Designing an antibody Fv against a DUF4365 domain-containing protein

A protein surface made of strands and polar loops poses a chemical problem: its backbone and side chains are already well served by water, so a binder must replace the hydrogen bonds it displaces while covering what nonpolar surface there is. The target here was such a surface, on a DUF4365 domain-containing protein from Cyanophyceae. All structures and binding effects described were predicted by computer, and none was measured in a laboratory.

Target sequence: MDSNIQKEEFSYAYIYAIAATTGCAVQRTTTPLDRLGVDLIITGINNQDIIDFPLLYVQVKCTSRQVLTANSLRYPLSVKNYEELRIRDRYPPLILIVVIVPDQVNDWLNQSEAELCLKRCAYWISLAGKAPTQNQETIIVYIPRENIFTANVLKTMMQRITAGERL

Starting Fv: VH: EVQLVESGGGLVKPGGSLRLSCAASGYTLGVFEIHWVRQAPGKGLEWIGYINADEDLLHYNEKFKTRFTISVDKAKNSAYLQMNSLRAEDTAVYYCTREEYHNPKFDYWGQGTLVTVSS VL: DIQMTQSPSSLSASVGDRVTITCRASEDVLNFLAWYQQKPGKVPKLLIYDAKKLQTGVPSRFSGTGSGTDYTLTISSLQPEDVATYFCQQGLLFPETFGQGTKLEIK

Predicted complex (target, then binder):
């Protein structure tokens, strides 16, 4: 398996694990959504309103590069993905998640009978409404380090989507 | 016109301290990062770190993190490099330069200020 | 840290010659690659950014090519005022890093 494809598959597993603990369903997209920069669809299950499930679109990146700074991730994003992510009035909303993994595949998982640890951390951002760029191929985006993608964060996102609020 | 002017260099003994200043004019500190870069005599360029006043972004090359501090004073449109516990190998010309957030390039450089660390 | 290695470390060429200087990064820098000119006793001056884009006010004889880990600065017709040391720089990851420099002289 190509190492970039392996990172991609692991990052989906990372997000699945988090979403599963929140009662959200997760689907991988097919064409044409894939072509629009949507890698995953996360659906919130609402026991009180089965028909009106909140939807979250996710674009996923995985990197072993040293993108962390003191306060943010400094992440190089293609201009194509930036333009997809910055659309202001998209419904369902589309966010970027960056999953950071160690350099060596053997360090991505740490397992014992007591626990399975998926290394290292996922960070999220909404670029909705951000300004266009003059860059031709790649743009640096800054993701706050406080934006850790957790089960509680996902629950809050689903509540905001249900309320018609921006993320 | 955009200008960056460094000051505060000079001769200092090992173990001493200096504070370098970078006065910016022709633009307001904000969307651009201020970086410090040094060049030892006859050597190449070495990145020290940066600060962005608008978003409070700050990062150091690990080599300098324990001895050097970068700060900004928005009222004076100026950035600073505080250097402590100076050593002979810190002898260099120190430049401030600016970089755009989204598309890294050092488009304007100050004239540099010489720091000499000698007994 | 991303290491930047320039080649050659020095070179001599005649006025009118095509000059090429190469820069190799230890990992892909995604075209976040800049070239600087430093004339003797002067401060660095930006020539090329985004691997290929010419900075405003820089003569068109300067050009940049490359991608991934391998980048090249070309001077299509060397002029006497081009005597300088040339540096490449990656801006993708912190610490930002520079090549060791290429000293260019006229024969």
């Amino acid at each position: 398996m190509d190492s970039n494809i392996q990172k991609e598959e692991f990052s989906y597993a990372y997000i699945y694990a988090i979403a599963a603990t929140t009662g959200c369903a997760v689907q991988r997209t097919t064409t044409p959504l894939d072509r629009l920069g949507v890698d995953l669809i996360i659906t919130g299950i609402n026991n009180q309103d089965i028909i009106d499930f909140p939807l979250l679109y996710v674009q996923v990146k995985c990197t072993s590069r040293q993108v962390l700074t003191a306060n943010s991730l400094r992440y190089p994003l293609s201009v194509k993905n930036y333009e997809e992510l910055r659309i202001r009035d998209r419904y369902p909303p589309l966010i970027l998640i960056v999953v950071i993994v160690p350099d060596q595949v053997n360090d991505w998982l740490n397992q014992s009978e007591a626990e399975l640890c998926l290394k290292r951390c996922a960070y999220w951002i909404s670029l909705a409404g951000k300004a266009p760029t003059q860059n031709q191929e790649t743009i640096i985006v800054y993701i706050p380090r406080e934006n850790i993608f957790t089960a509680n964060v996902l629950k809050t996102m689903m509540q905001r989507i249900t309320a018609g609020e921006r993320l | 016109e955009v200008q960056l002017v460094e000051s505060g260099g000079g001769l200092v003994k090992p173990g001493g301290s200096l504070r370098l200043s970078c006065a910016a004019s022709g633009y307001t500190l904000g969307v651009f990062e201020i970086h410090w870069v040094r060049q030892a005599p006859g050597k190449g360029l070495e990145w020290i770190g940066y600060i962005n006043a608008d978003e409070d972004l700050l990062h150091y090359n690990e080599k300098f993190k324990t001895r050097f501090t970068i700060s900004v004073d928005k009222a004076k449109n100026s950035a600073y490099l505080q250097m402590n516990s100076l050593r002979a190998e810190d002898t260099a010309v120190y430049y401030c330069t600016r970089e755009e957030y989204h598309n890294p390039k050092f488009d304007y450089w100050g004239q540099g200020t010489l720091v000499t660390v000698s007994s | 840290d991303i290491q930047m290695t320039q080649s050659p470390s020095s070179l001599s060429a005649s006025v009118g010659d095509r000059v090429t200087i190469t820069c190799r990064a230890s990992e892909d820098v995604l075209n976040f690659l800049a070239w600087y000119q430093q004339k003797p006793g002067k401060v660095p001056k930006l020539l090329i950014y985004d691997a290929k884009k010419l900075q405003t006010g820089v003569p068109s004889r300067f050009s940049g090519t490359g991608s991934g880990t391998d980048y090249t600065l070309t001077i299509s017709s060397l002029q006497p005022e081009d005597v300088a040391t040339y540096f490449c720089q990656q801006g993708l990851l912190f610490p930002e890093t520079f090549g060791q420099g290429t000293k260019l002289e006229i024969k």

HC and LC mark the antibody's heavy and light chains, each numbered sequentially rather than by an antibody scheme. Every design was built on the best design so far and compared with it.

1. LC Lys53Tyr, in CDR-L2, was expected to enhance affinity. The starting Fv could not be placed reliably on the target, whereas the new tyrosine lay against target Gln136. A flat ring plausibly gave that loop a firmer surface than a flexible, charged lysine. The mutation was carried forward.

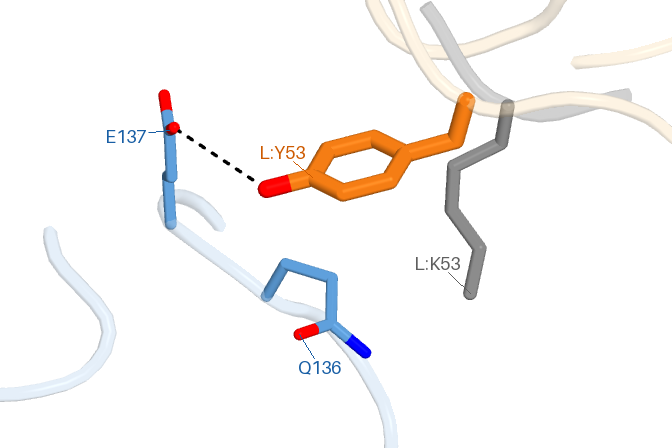
LC Lys53Tyr beside target Gln136 and Glu137, with the old side chain in gray, the new one in orange and target residues in blue. Only one of the repeated predictions is pictured each time, with dashes for its possible hydrogen bonds; a bond that most other predictions lack is treated as absent in the text.

2. HC His102Gln with LC Phe32Leu was expected to enhance affinity greatly. In CDR-H3, glutamine preserved histidine's hydrogen bonds to target Asn135 and the Ile140 backbone, and extended its packing from Ile139 to Ile140. In CDR-L1, leucine kept target Thr138 but gave up Ile140, and elsewhere HC Tyr101 lost a backbone hydrogen bond to target Tyr142. A flexible amide and a smaller neighbor may have fitted the strand better, though their contributions could not be separated. Both were kept.

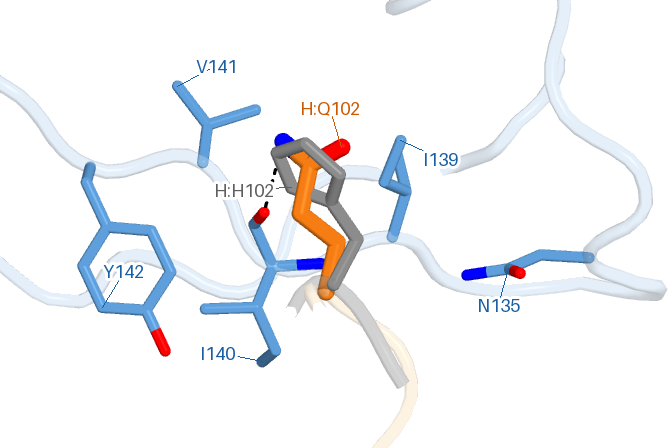
HC His102Gln with target Asn135, Ile139, Ile140, Val141 and Tyr142.

3. Combining HC Asn103His and HC Pro104Tyr was expected to reduce affinity sharply. The original CDR-H3 residues rested on target Asn135 and Ile140, respectively, but the variant had no dependable binding position. Exchanging a rigid proline for a bulky ring may have reshaped the loop.

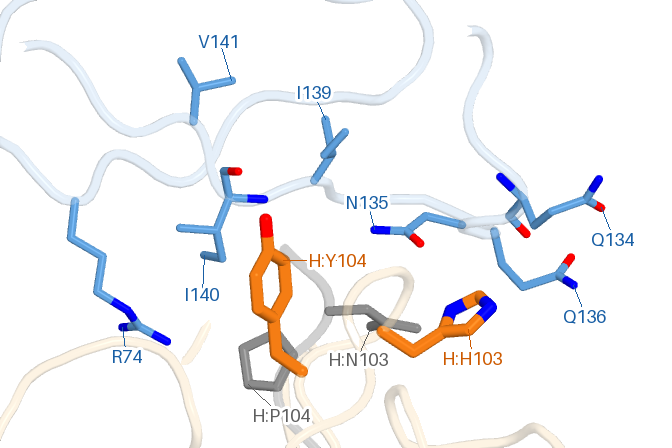
HC Pro104Tyr and Asn103His, overlaid on the earlier design's pose, near target Arg74, Asn135 and Ile140.

4. HC Asp56Asn, HC Leu58Met and HC Asn103Arg left expected affinity essentially unchanged. The CDR-H2 positions still only grazed target Ala70 and Asn71. Arginine kept the packing against target Asn135 and added hydrogen bonds to Asn135, Gln136 and the Gln134 backbone. Such bonds may merely have replaced those to water, and none of the mutations was retained.

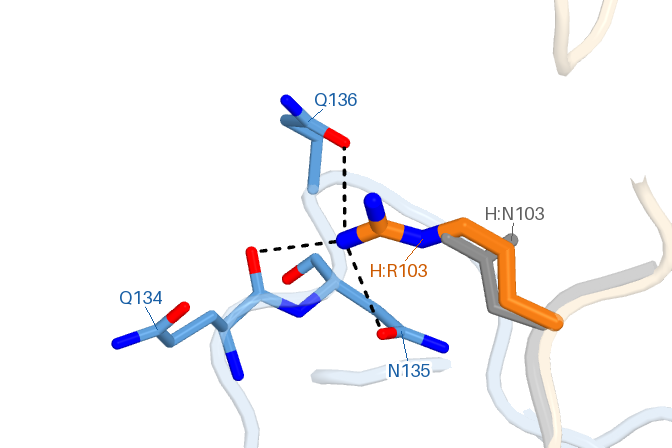
HC Asn103Arg with target Gln134, Asn135 and Gln136.

5. With only HC Asp56Asn and HC Asn103Arg, expected affinity again held level. Asn56 stayed marginal and arginine made the same bonds, while LC Tyr49 gained a hydrogen bond to target Gln136 and LC Tyr53 settled against Glu137. The methionine had apparently not been masking a benefit, and this pair was also set aside.

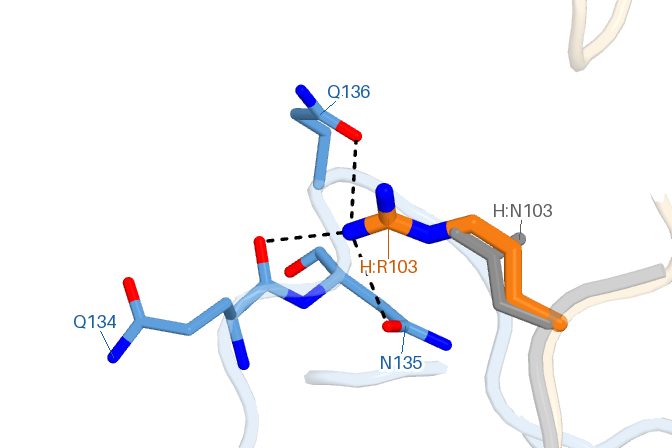
HC Asn103Arg beside target Gln134, Asn135 and Gln136.

6. A large reduction in affinity was expected from LC Asp28Glu, LC Gly91Trp and LC Leu92Trp. Asp28 had only brushed target Arg65, but both CDR-L3 residues had hydrogen-bonded through their backbones to target Arg74, with Leu92 also covering Pro76. No reliable complex emerged, perhaps because the bulky indoles kept that backbone away from the arginine.

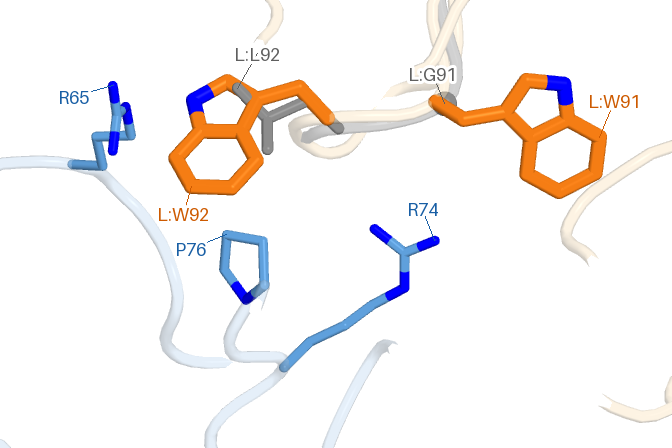
LC Leu92Trp and Gly91Trp, overlaid on the earlier design's pose, with target Arg65, Arg74 and Pro76.

7. LC Leu32Tyr, LC Tyr53Phe and LC Glu96Thr were together expected to reduce affinity. Tyr32 hydrogen-bonded to target Thr138 and reached Pro76 and Ile140, and HC Glu99 gained a salt bridge to Arg74. However, Phe53 lacked the hydroxyl that had bonded to target Glu137, and Thr96 lost a faint contact with Arg74. LC Leu30 also left target Pro76, and HC Glu33 lost its hydrogen bond to Tyr142. The larger ring may have gained contacts at its neighbors' expense.

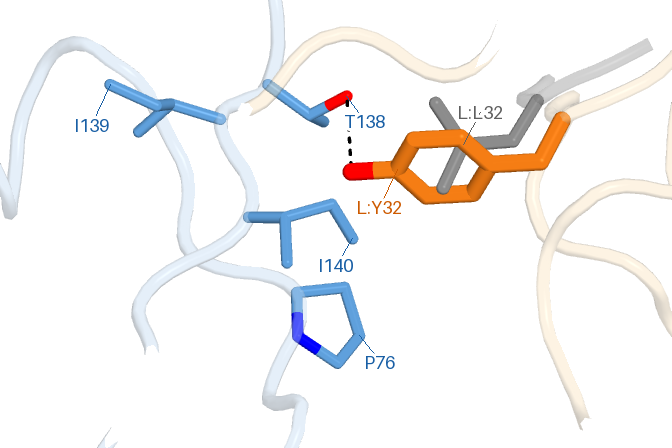
LC Leu32Tyr with target Pro76, Thr138, Ile139 and Ile140.

8. LC Phe94Tyr alone made no appreciable difference to expected affinity. Either CDR-L3 ring lay against target Thr69 and Arg74, and tyrosine added a hydrogen bond to the arginine. The hydroxyl seemed to repay only the cost of leaving water, so phenylalanine stayed.

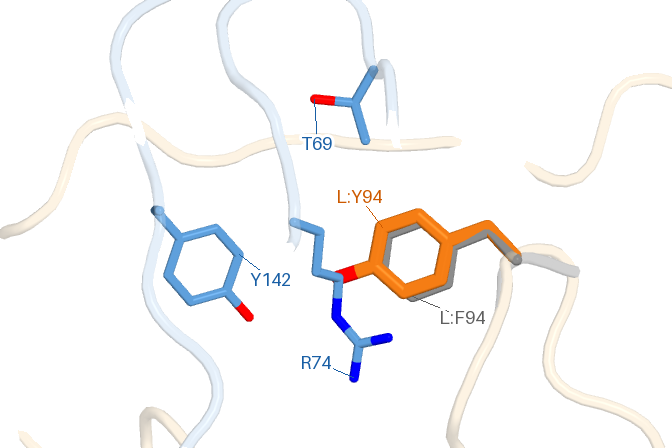
LC Phe94Tyr with target Thr69, Arg74 and Tyr142.

9. For HC Tyr101Ile, LC Asp50Tyr and LC Leu93Met, affinity was expected to fall steeply. Tyr101 had leaned on target Tyr142 and Leu93 on Arg65, while Asp50 had skimmed Gln136. The variant could not be positioned with confidence. Losing the ring-to-ring contact was one possible cause, but no mutation was isolated.

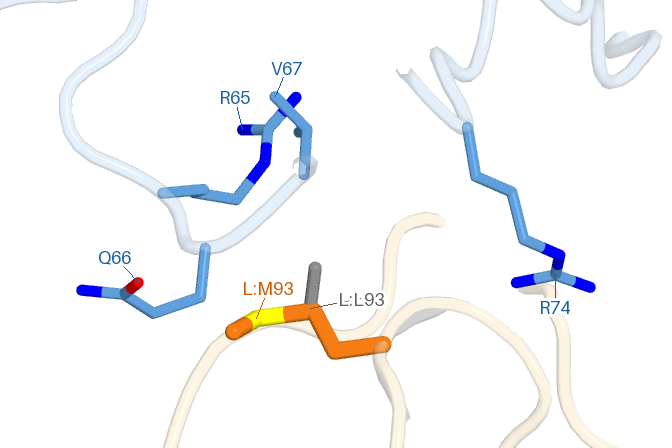
LC Leu93Met with target Arg65, Gln66, Val67 and Arg74.

10. HC Asp56Ser, LC Tyr53Asn and LC Leu93Tyr lowered expected affinity. Ser56 remained peripheral, Tyr93 added a hydrogen bond to target Arg65, and LC Leu32 reached Ile140. Yet the short Asn53 hardly met target Gln136 and lost the bond to Glu137, while HC Glu33 again released Tyr142. The result fitted a need for tyrosine's reach at LC 53.

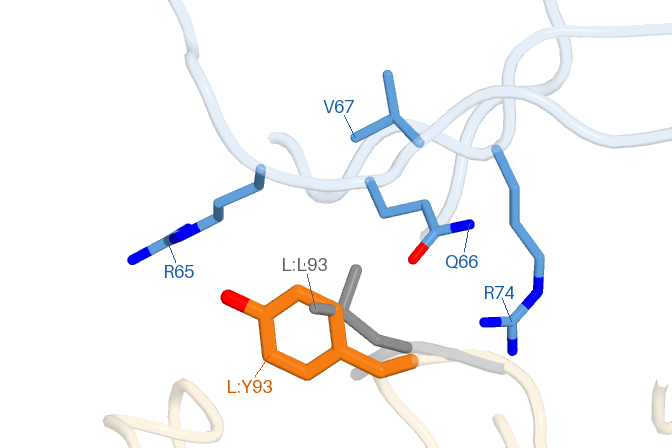
LC Leu93Tyr with target Arg65, Gln66, Val67 and Arg74.

11. The combination of HC Tyr50Thr, LC Leu32Ser and LC Asp50Asn was expected to reduce affinity severely. Both residues numbered 50 had made only glancing contacts, with target Tyr142 and Gln136, respectively, while Leu32 had covered Thr138. The model no longer settled on a binding position, possibly because serine and threonine left gaps where larger side chains had been.

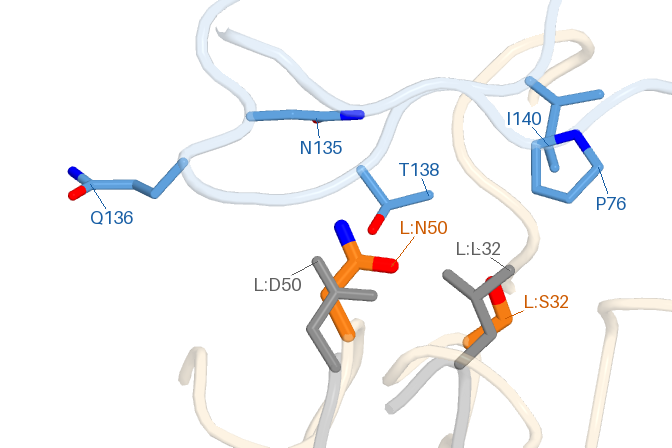
LC Leu32Ser and Asp50Asn with target Pro76, Asn135, Gln136, Thr138 and Ile140.

12. HC Asp56Glu, LC Leu32Val and LC Leu93Arg brought a large expected loss of affinity. Asp56 had been marginal, but the leucines had met target Thr138 and Arg65, and no trustworthy complex remained. Valine may have been too short, and the new arginine may have been repelled by Arg65.

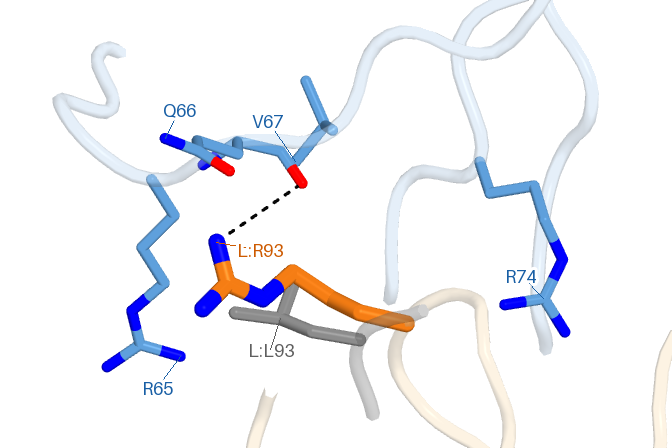
LC Leu93Arg with target Arg65, Gln66, Val67 and Arg74.

13. Affinity was expected to drop markedly with HC Glu33Arg, LC Leu93Trp and LC Glu96Asn. Glu33, in CDR-H1, had hydrogen-bonded to target Tyr142, Leu93 had lain against Arg65, and Glu96 had grazed Arg74. The variant's placement was uncertain. Shifting the binder toward positive charge plausibly suited this arginine-bearing site poorly, although tryptophan's bulk could also have interfered.

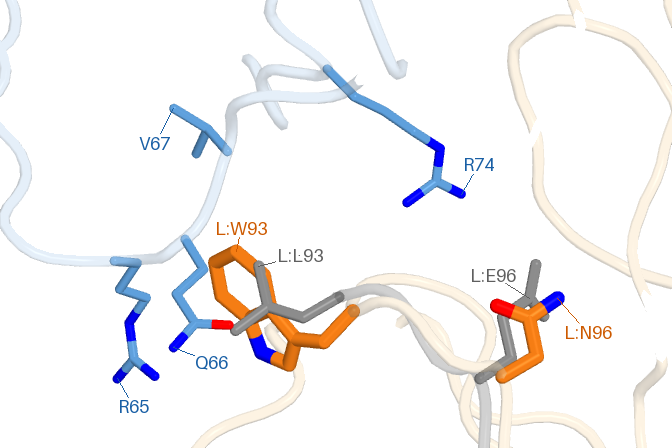
LC Leu93Trp and Glu96Asn with target Arg65, Gln66, Val67 and Arg74.

14. HC Tyr50Leu, LC Leu93Met and LC Phe94Ile were expected to reduce affinity substantially. Leu50 lost the light touch on target Tyr142, Met93 moved from Arg65 to Gln66, and Ile94 kept Arg74 but not Thr69. LC Tyr53 gained packing against target Glu137, but aliphatic side chains seemed poor substitutes for the broad rings.

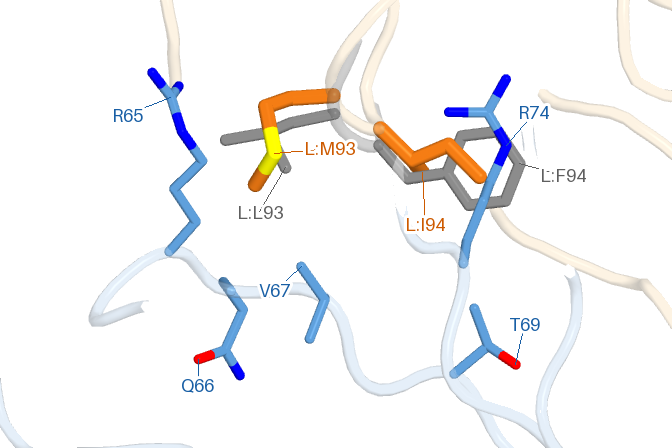
LC Leu93Met and Phe94Ile with target Arg65, Gln66, Val67, Thr69 and Arg74.

15. Pairing LC Leu30Tyr with LC Leu93Asn was expected to reduce affinity. Tyr30, in CDR-L1, still covered target Arg65 and Pro76 and added a backbone hydrogen bond to Thr138, while LC Leu32 reached Ile140. Asn93, however, only skimmed target Arg65, Gln66 and Arg74, and the bond from HC Glu33 to Tyr142 disappeared. Those losses may have outweighed the gains.

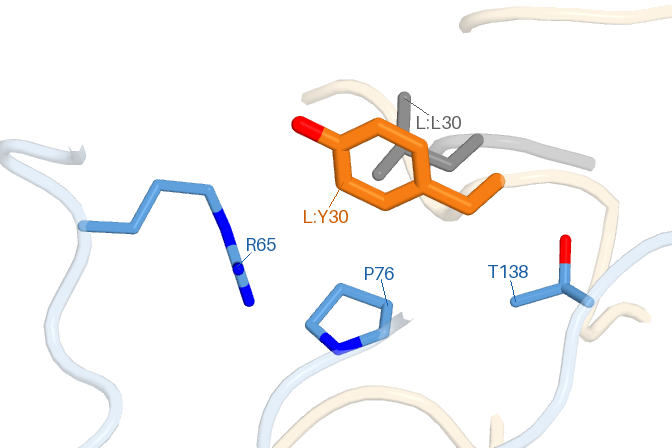
LC Leu30Tyr with target Arg65, Pro76 and Thr138.

16. HC Tyr50Phe, HC Asp56Leu and LC Asp50Asn were expected to enhance affinity. Before and after, these positions only brushed target Tyr142, Asn71 and Gln136, respectively. LC Tyr49 gained a hydrogen bond to Gln136, but that had also appeared in design 5 without benefit, so the contacts did not explain the result. A less polar rim may have been cheaper to strip of water. All three mutations were carried forward.

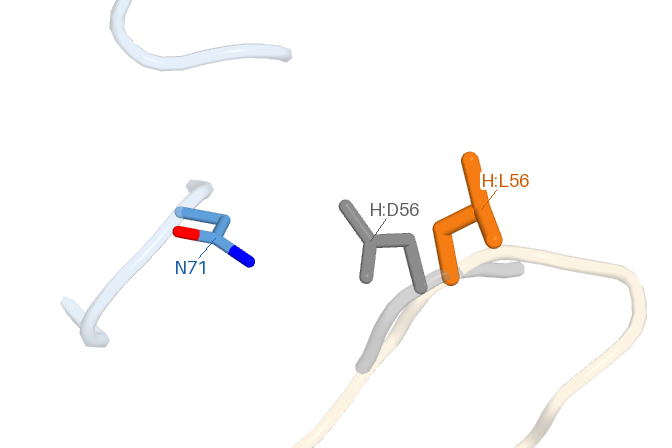
HC Asp56Leu with target Asn71.

17. LC Glu96Phe was expected to leave affinity about where it was. The CDR-L3 glutamate had scarcely reached target Arg74, whereas phenylalanine lay against it, but LC Leu30 lost its contact with Pro76. The gain and loss may have canceled, and glutamate was kept.

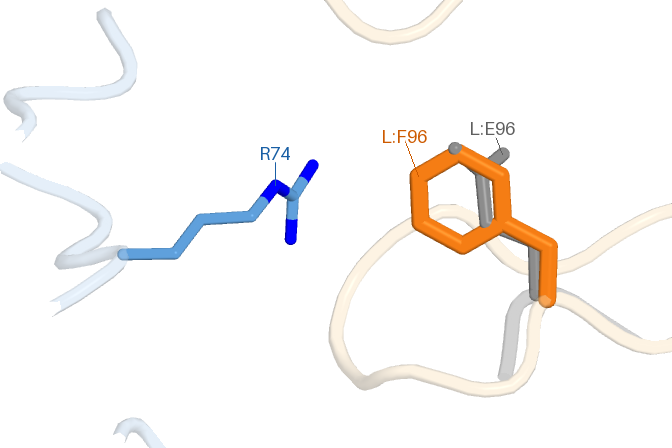
LC Glu96Phe with target Arg74.

Design 16 was the best overall, with a confidently modelled interface and far higher expected affinity than the start. It carried HC Tyr50Phe, Asp56Leu and His102Gln, and LC Phe32Leu, Asp50Asn and Lys53Tyr.

Final Fv: VH: EVQLVESGGGLVKPGGSLRLSCAASGYTLGVFEIHWVRQAPGKGLEWIGFINADELLLHYNEKFKTRFTISVDKAKNSAYLQMNSLRAEDTAVYYCTREEYQNPKFDYWGQGTLVTVSS VL: DIQMTQSPSSLSASVGDRVTITCRASEDVLNLLAWYQQKPGKVPKLLIYNAKYLQTGVPSRFSGTGSGTDYTLTISSLQPEDVATYFCQQGLLFPETFGQGTKLEIK

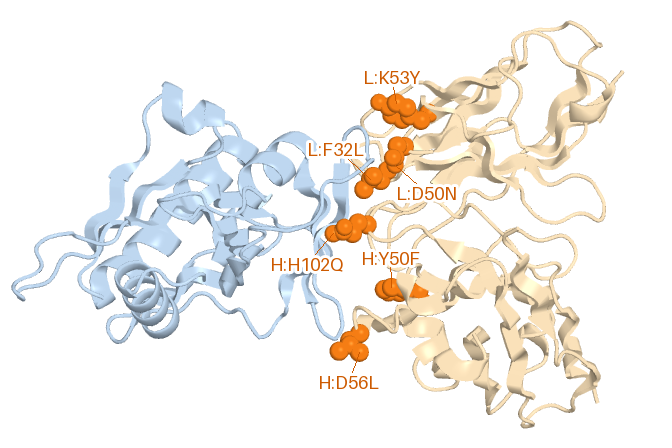
The final complex, with the target in pale blue, the binder in pale orange and side chains that differ from the start as orange spheres.

For this target, the predictions favored a CDR-H3 that paired with the strand at Ile140, using a glutamine at HC 102 flanked by Tyr101 against target Tyr142 and Pro104 against Ile140. They favored tyrosine at LC 53, whose ring and hydroxyl met target Gln136 and Glu137, supported by LC Tyr49 and a salt bridge from LC Lys52. Around target Arg74, they favored Gly91 and Leu92 on the LC, with backbones free to hydrogen-bond, and an aromatic ring at LC 94. Leucines at LC 30, 32 and 93 covered target Pro76, Thr138 and Arg65, and the preferred rim kept a ring at HC 50 and was uncharged at HC 56 and LC 50.

The predictions disfavored bulk at LC 91 and 92, added positive charge near the target's arginines, and replacing LC Leu32 or Leu93, although all these changes were tested only in combination. Extra hydrogen bonds to exposed polar groups did not by themselves enhance expected affinity.